Side-chain replacements in a minibinder against a plant TIR domain

A phenylalanine on a helix of the target, a TIR domain-containing protein from Brassicaceae, marked the binding site. Nonpolar helix and strand residues continued the surface, and the first helix of a 63-residue minibinder lay across them. All structures and effects described here were computed, not measured, each effect resting on an assessment of the predicted interface.

Target sequence: MAASSSDMGLRSTRPQVFVNFRGEELRRGFISFLEPALKNEYINVFIDVLELRGRDLQNLFVRIKESKIALVIFSKDYTNSEWCLDELAKIKECMDLGNLEVIPIFYKVEPSVVKHLQGYFGENFMNLKSRYKNDPERTRKWEEALASVPQKFGLTFPEYRFLPFFFIVSLNNLTTLIEIPTNI

Starting binder: MLTERERREEKNMANVIAIKIMKALRRQGVEVPDPKKTESDFDFSVYEDYPEVERFIKRLLRD

Each step altered the baseline, the best design up to that point, and replacements were carried forward only where stated. Target residues are always labelled as such; all others belong to the binder.

1. What E9L with K20I did to predicted binding was essentially nothing. Both lay in the first helix, where L9 settled against target Y160 and L163, and I20 met target L155 as the lysine had. The pose shifted, and the added nonpolar contact brought no net benefit.

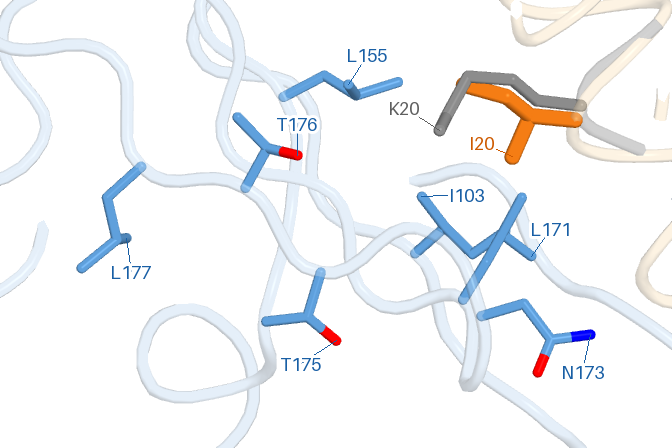
K20I near target I103 and L155, with the old side chain in gray, the new one in orange and target residues in blue. The close-ups each come from a single predicted structure, whose polar contacts are dashed; the text goes by what most predictions agree on, which may be fewer bonds.

2. Against the target, the M13A and V32L variant was predicted to outperform the baseline, and replaced it. In the first helix, A13 kept target F157 but gave up target F30. Loop residue 32 left target P15, while nearby P33 gained target Y42 and K37 hydrogen-bonded to the backbone of target A37. A better-seated loop may explain the gain, although neither replacement was isolated.

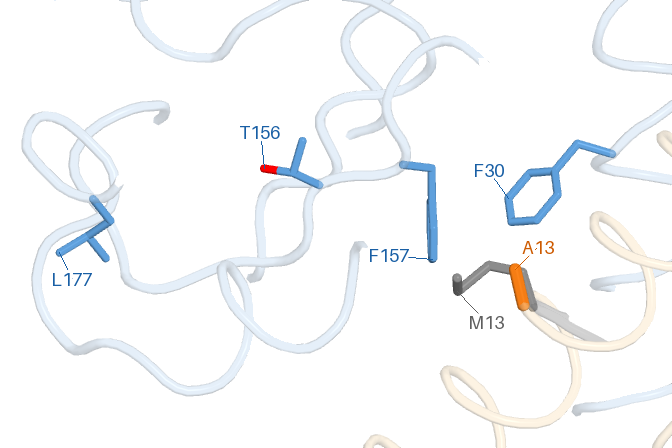
M13A beside target F30 and F157.

3. Once E6D and E52M were made, the modelled grip was about as tight as the baseline's. Position 6, in the first helix, had no lasting contact either way, and position 52, in the second, merely went from grazing target P164 to grazing target I180.

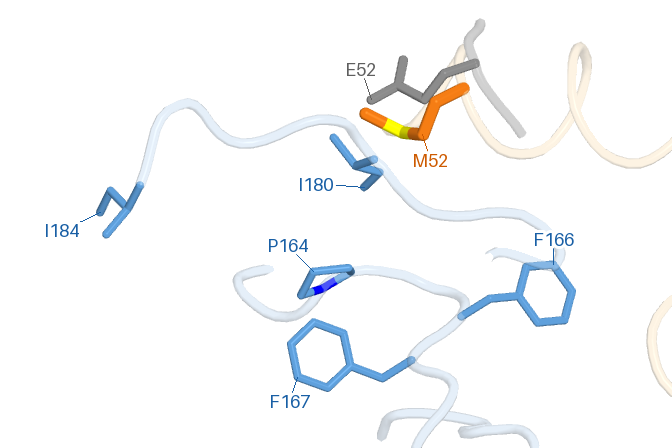
E52M near target P164 and I180.

4. The effect of K11L with V53F was to reduce predicted binding. L11 lay against target F33, like the lysine. In the second helix, position 53 exchanged target P164 for target I178, the pose shifted, and K37 lost its hydrogen bond to target A37. The bulkier ring may have displaced the binder.

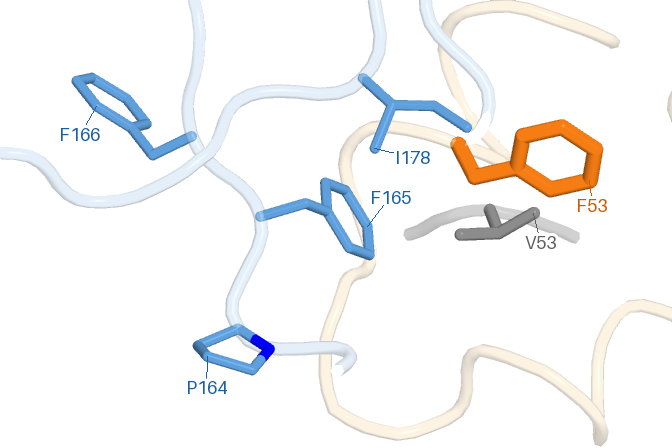
V53F with target P164, F166 and I178.

5. The Q28E and K36I variant performed worse than the baseline in prediction. Q28, late in the first helix, had hydrogen-bonded to target E101 and the backbone of target K68. Glutamate lost these bonds and brought a like charge near target E101. That seemed the likelier cause, since I36 preserved the lysine's loop contacts.

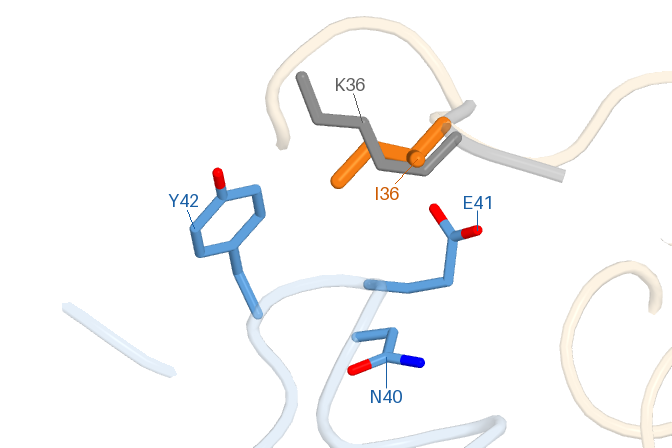
K36I beside target E41 and Y42.

6. With V16I and V30Q in place, the binder was expected to hold about as tightly as the baseline. Helix position 16 still made no consistent contact. In the loop, Q30 retained target K68 and added target P15, to no evident advantage.

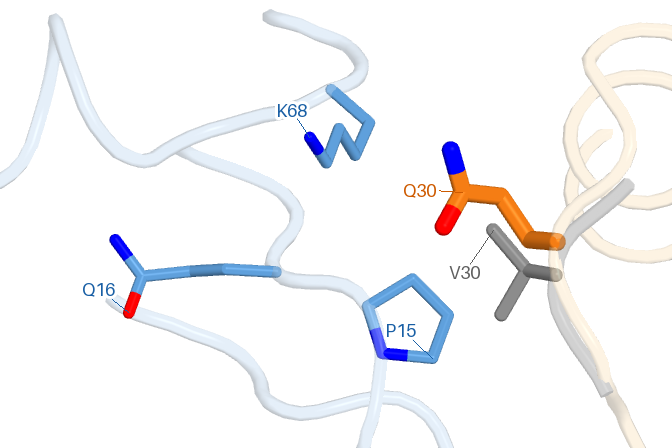
V30Q with target P15, Q16 and K68.

7. What K20I and M22Y did to predicted binding was improve it, and both were kept. Along the first helix, position 20 moved from target V169 to target L155, a suitably nonpolar partner for isoleucine. Y22 rested on target E41, whereas methionine had only brushed target I43. K20I had brought no gain in step 1, which hinted at a role for the tyrosine, but its companion and background had differed there.

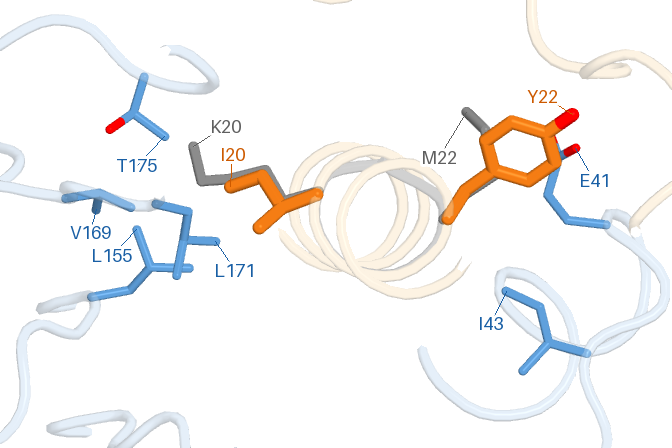
K20I and M22Y with target E41, I43, L155 and V169.

8. Against the target, the K37D and R59Q variant was predicted to fare worse than the baseline. From the loop, K37 had formed a salt bridge with target E41 and a hydrogen bond to the backbone of target A37. The short, acidic aspartate kept neither, and the pose shifted. Position 59 had no stable contact either way, so the lysine's loss probably mattered more.

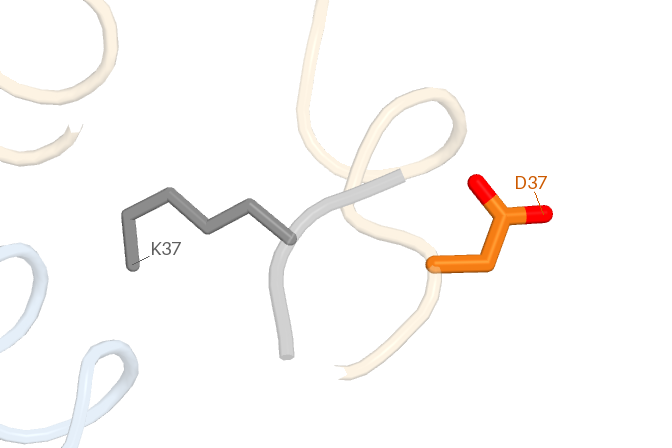
K37D, with the old binder laid onto the new pose and no target residue close enough to be drawn.

9. Once K11W, A14T and I21Y were made in the first helix, the computed grip loosened. W11 stayed on target F33, and T14 added target F30. Y21 left target L38 but reached target V17 and I103, hydrogen-bonding to the latter's backbone. Meanwhile I17 lost target F157 and L32 lost target I43, suggesting that the extra bulk disturbed the fit elsewhere.

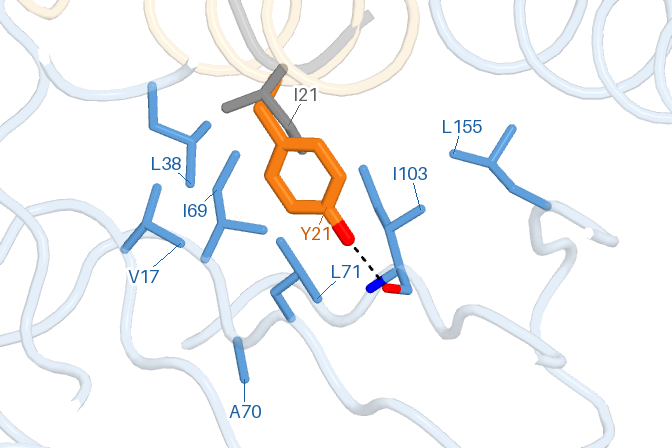
I21Y among target V17, L38, I69, L71 and I103.

10. Together, L2T, P35W and K37E reduced predicted binding. Position 2 lost only a glancing contact with target K108, and W35 leaned on target E41. E37, however, lost all the lysine's interactions, and the backbone bond from K36 to target E41 also disappeared. As in step 8, an acid seemed ill suited to this glutamate's neighbourhood.

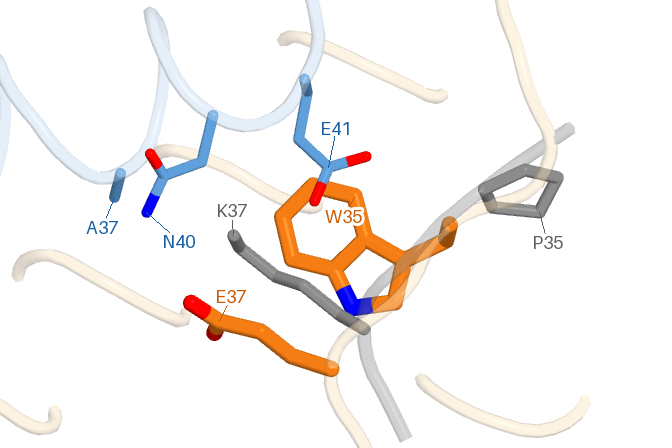
K37E and P35W near target A37, N40 and E41.

11. The A13H, I17E and L60I variant performed far worse than the baseline in prediction. I17 had lain against target F30, L34, L155 and F157, and glutamate retained only the last. H13 moved from target F157 to target Y160, while position 60 remained out of contact. The pose shifted and E10 lost its hydrogen bond to target Y107, plausibly because the nonpolar patch disfavored a charge, though histidine's bulk may have contributed.

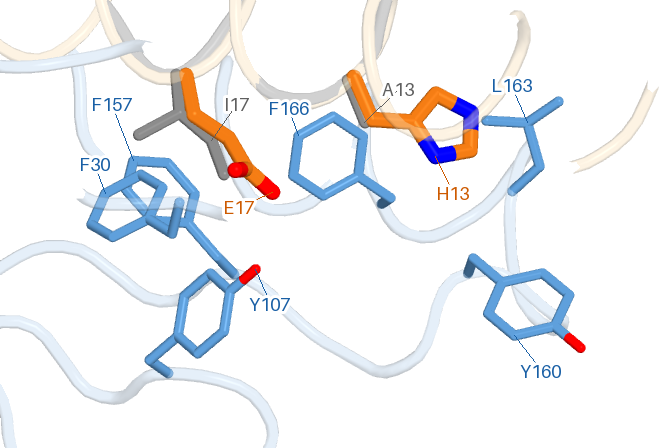
I17E and A13H with target F30, F157 and Y160, the old binder laid onto the new pose.

12. After L25D, K36H and R59T, the modelled grip was far looser than the baseline's. L25, in the first helix, had nestled among target Q16, I43, K68 and I69, whereas aspartate reached only target P15. H36 kept just the backbone bond to target E41, and position 59 stayed uninvolved. Exchanging a well-packed leucine for a charge was the likeliest cause.

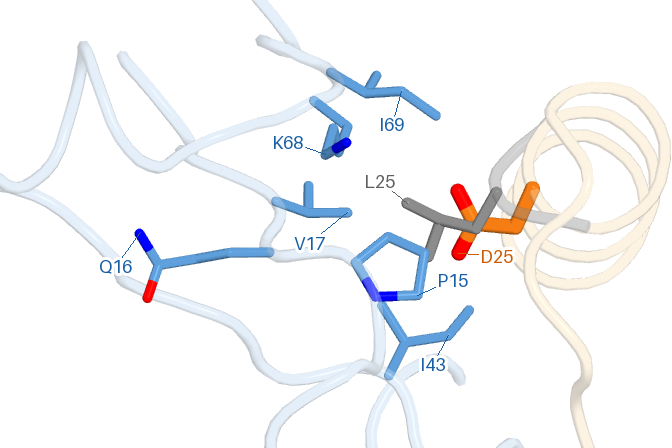
L25D with target P15, Q16, I43, K68 and I69.

13. What L25A with E52R did to predicted binding was reduce it. Position 52 had no regular partner before or after, while alanine, like aspartate, contacted only target P15. Losing the leucine's bulk therefore appeared costly even without a charge in its place.

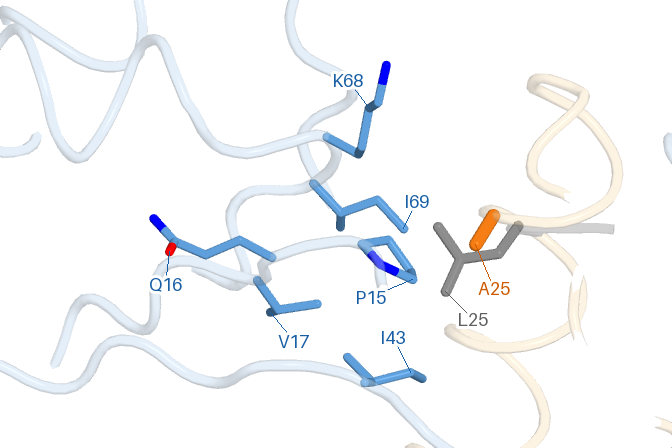
L25A with target P15, I43, K68 and I69.

14. Against the target, the I17Q, P35L and K36S variant was predicted to perform better, and became the baseline. Q17 kept target F30, L34 and L155, and traded target F157 for target L71 and I105. Being uncharged, glutamine may have been easier to bury than the glutamate of step 11. In the loop, L35 pressed on target E41, which proline had only skimmed. S36 gave up the lysine's packing but added a hydrogen bond to that glutamate alongside the existing backbone bond. The credit could not be apportioned.

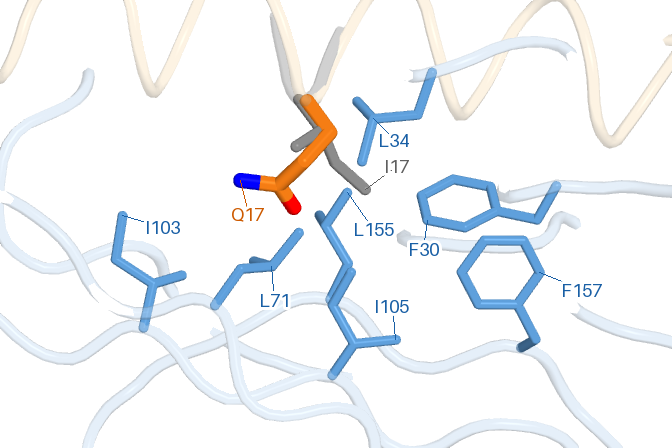
I17Q among target F30, L34, L71, I105 and L155.

15. Once L35K and K37N were made, the binder was expected to grip more loosely than the baseline. Both new loop residues scarcely reached target E41, so the leucine's packing and the salt bridge were gone, as was the bond to target A37. A lysine at 35 apparently could not stand in for one at 37.

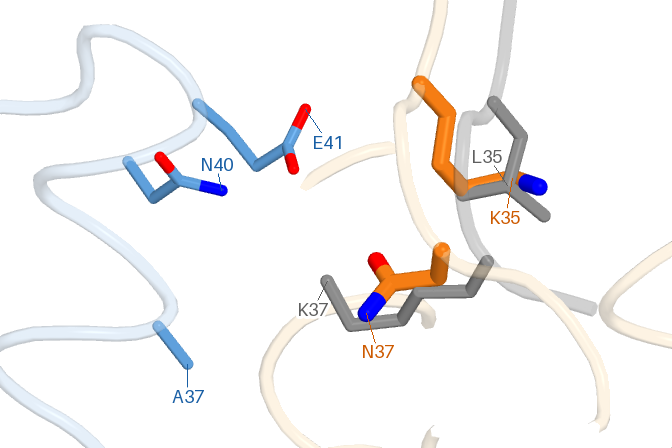
K37N and L35K near target A37 and E41.

16. The effect of A14H, A18Y and Y50W was a large reduction in predicted binding. The variant could not be placed reliably, leaving its contacts unknown. Previously A14 had faced target F30, F33 and L34, A18 had faced target A37 and L38, and loop residue Y50 had lain on target L163, P164 and I180. Rings may not have fitted where the alanines sat, though tryptophan could also have interfered.

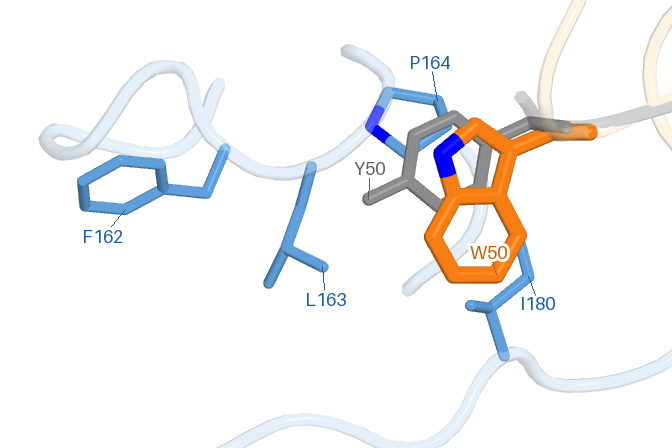
Y50W near target L163, P164 and I180, the variant laid onto the earlier design's pose.

17. The L25D and E52L variant was predicted to perform far worse than the baseline. No dependable arrangement of the complex emerged. E52 had only grazed target I180, so the repeated failure of aspartate at 25, now with a different companion, pointed to the lost leucine.

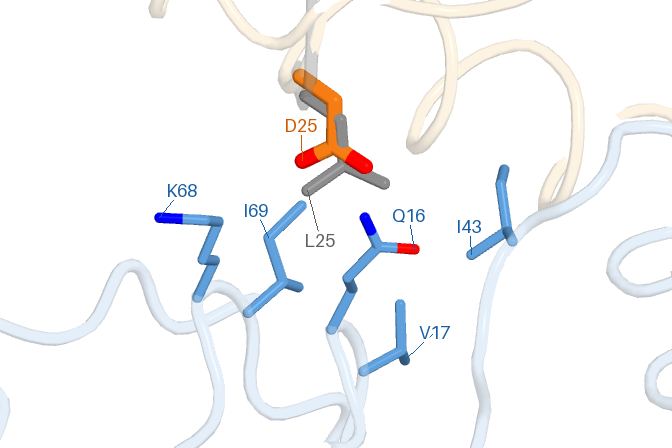
L25D near target I43, K68 and I69, the variant laid onto the earlier design's pose.

18. With E10K and L60P made, the computed grip was far looser than the baseline's. E10 had hydrogen-bonded to target Y107 and the backbone of target F30. Lysine escaped a like charge at target E25 and kept the tyrosine bond, but lost the backbone bond and approached the positive target K108. Position 60 still lacked contacts, yet proline could have disrupted the second helix, so either replacement might have been responsible.

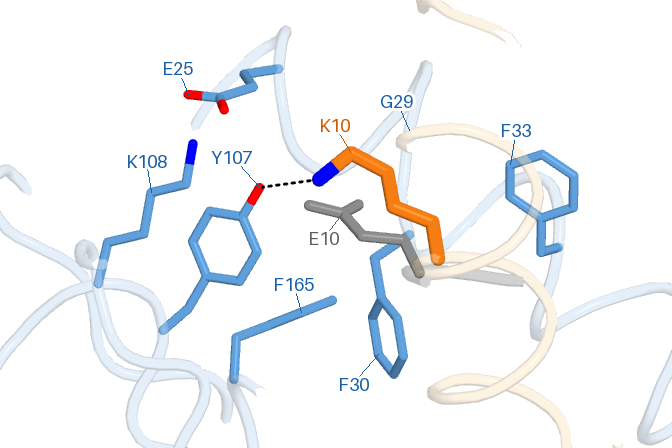
E10K with target E25, F30, Y107 and K108.

The best design was that of step 14, carrying M13A, I17Q, K20I, M22Y, V32L, P35L and K36S. It was predicted to bind far better than the start, with a confidently modelled interface.

Final binder: MLTERERREEKNAANVQAIIIYKALRRQGVELPDLSKTESDFDFSVYEDYPEVERFIKRLLRD

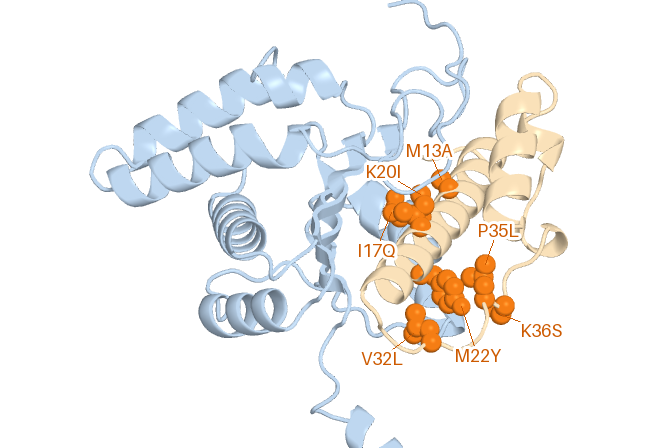
The whole final complex, with the target in pale blue, the binder in pale orange and side chains that differ from the start as orange spheres.

Overall, the predictions favored a first helix fitted closely to the nonpolar surface around target F30, F33, L34 and L38. It bore alanines at 13, 14 and 18, an uncharged residue at 17, and aliphatic side chains at 20, 21 and 25, with the clearest support for L25 against target I43 and I69. Hydrogen bonds flanked this core, from E10 to target F30 and Y107 and from Q28 to target K68 and E101. In the loop, the favored arrangement gathered L35, S36 and a positively charged K37 around target E41.

The predictions disfavored acids at 17, 25, 28 and 37, a shortened side chain at 25 or 37, rings at 14, 18 and 21, and charge reversal at 10. Because replacements always came in combination, these preferences remained inferences, firmest at 25 and 37, where different substitutions repeatedly weakened predicted binding.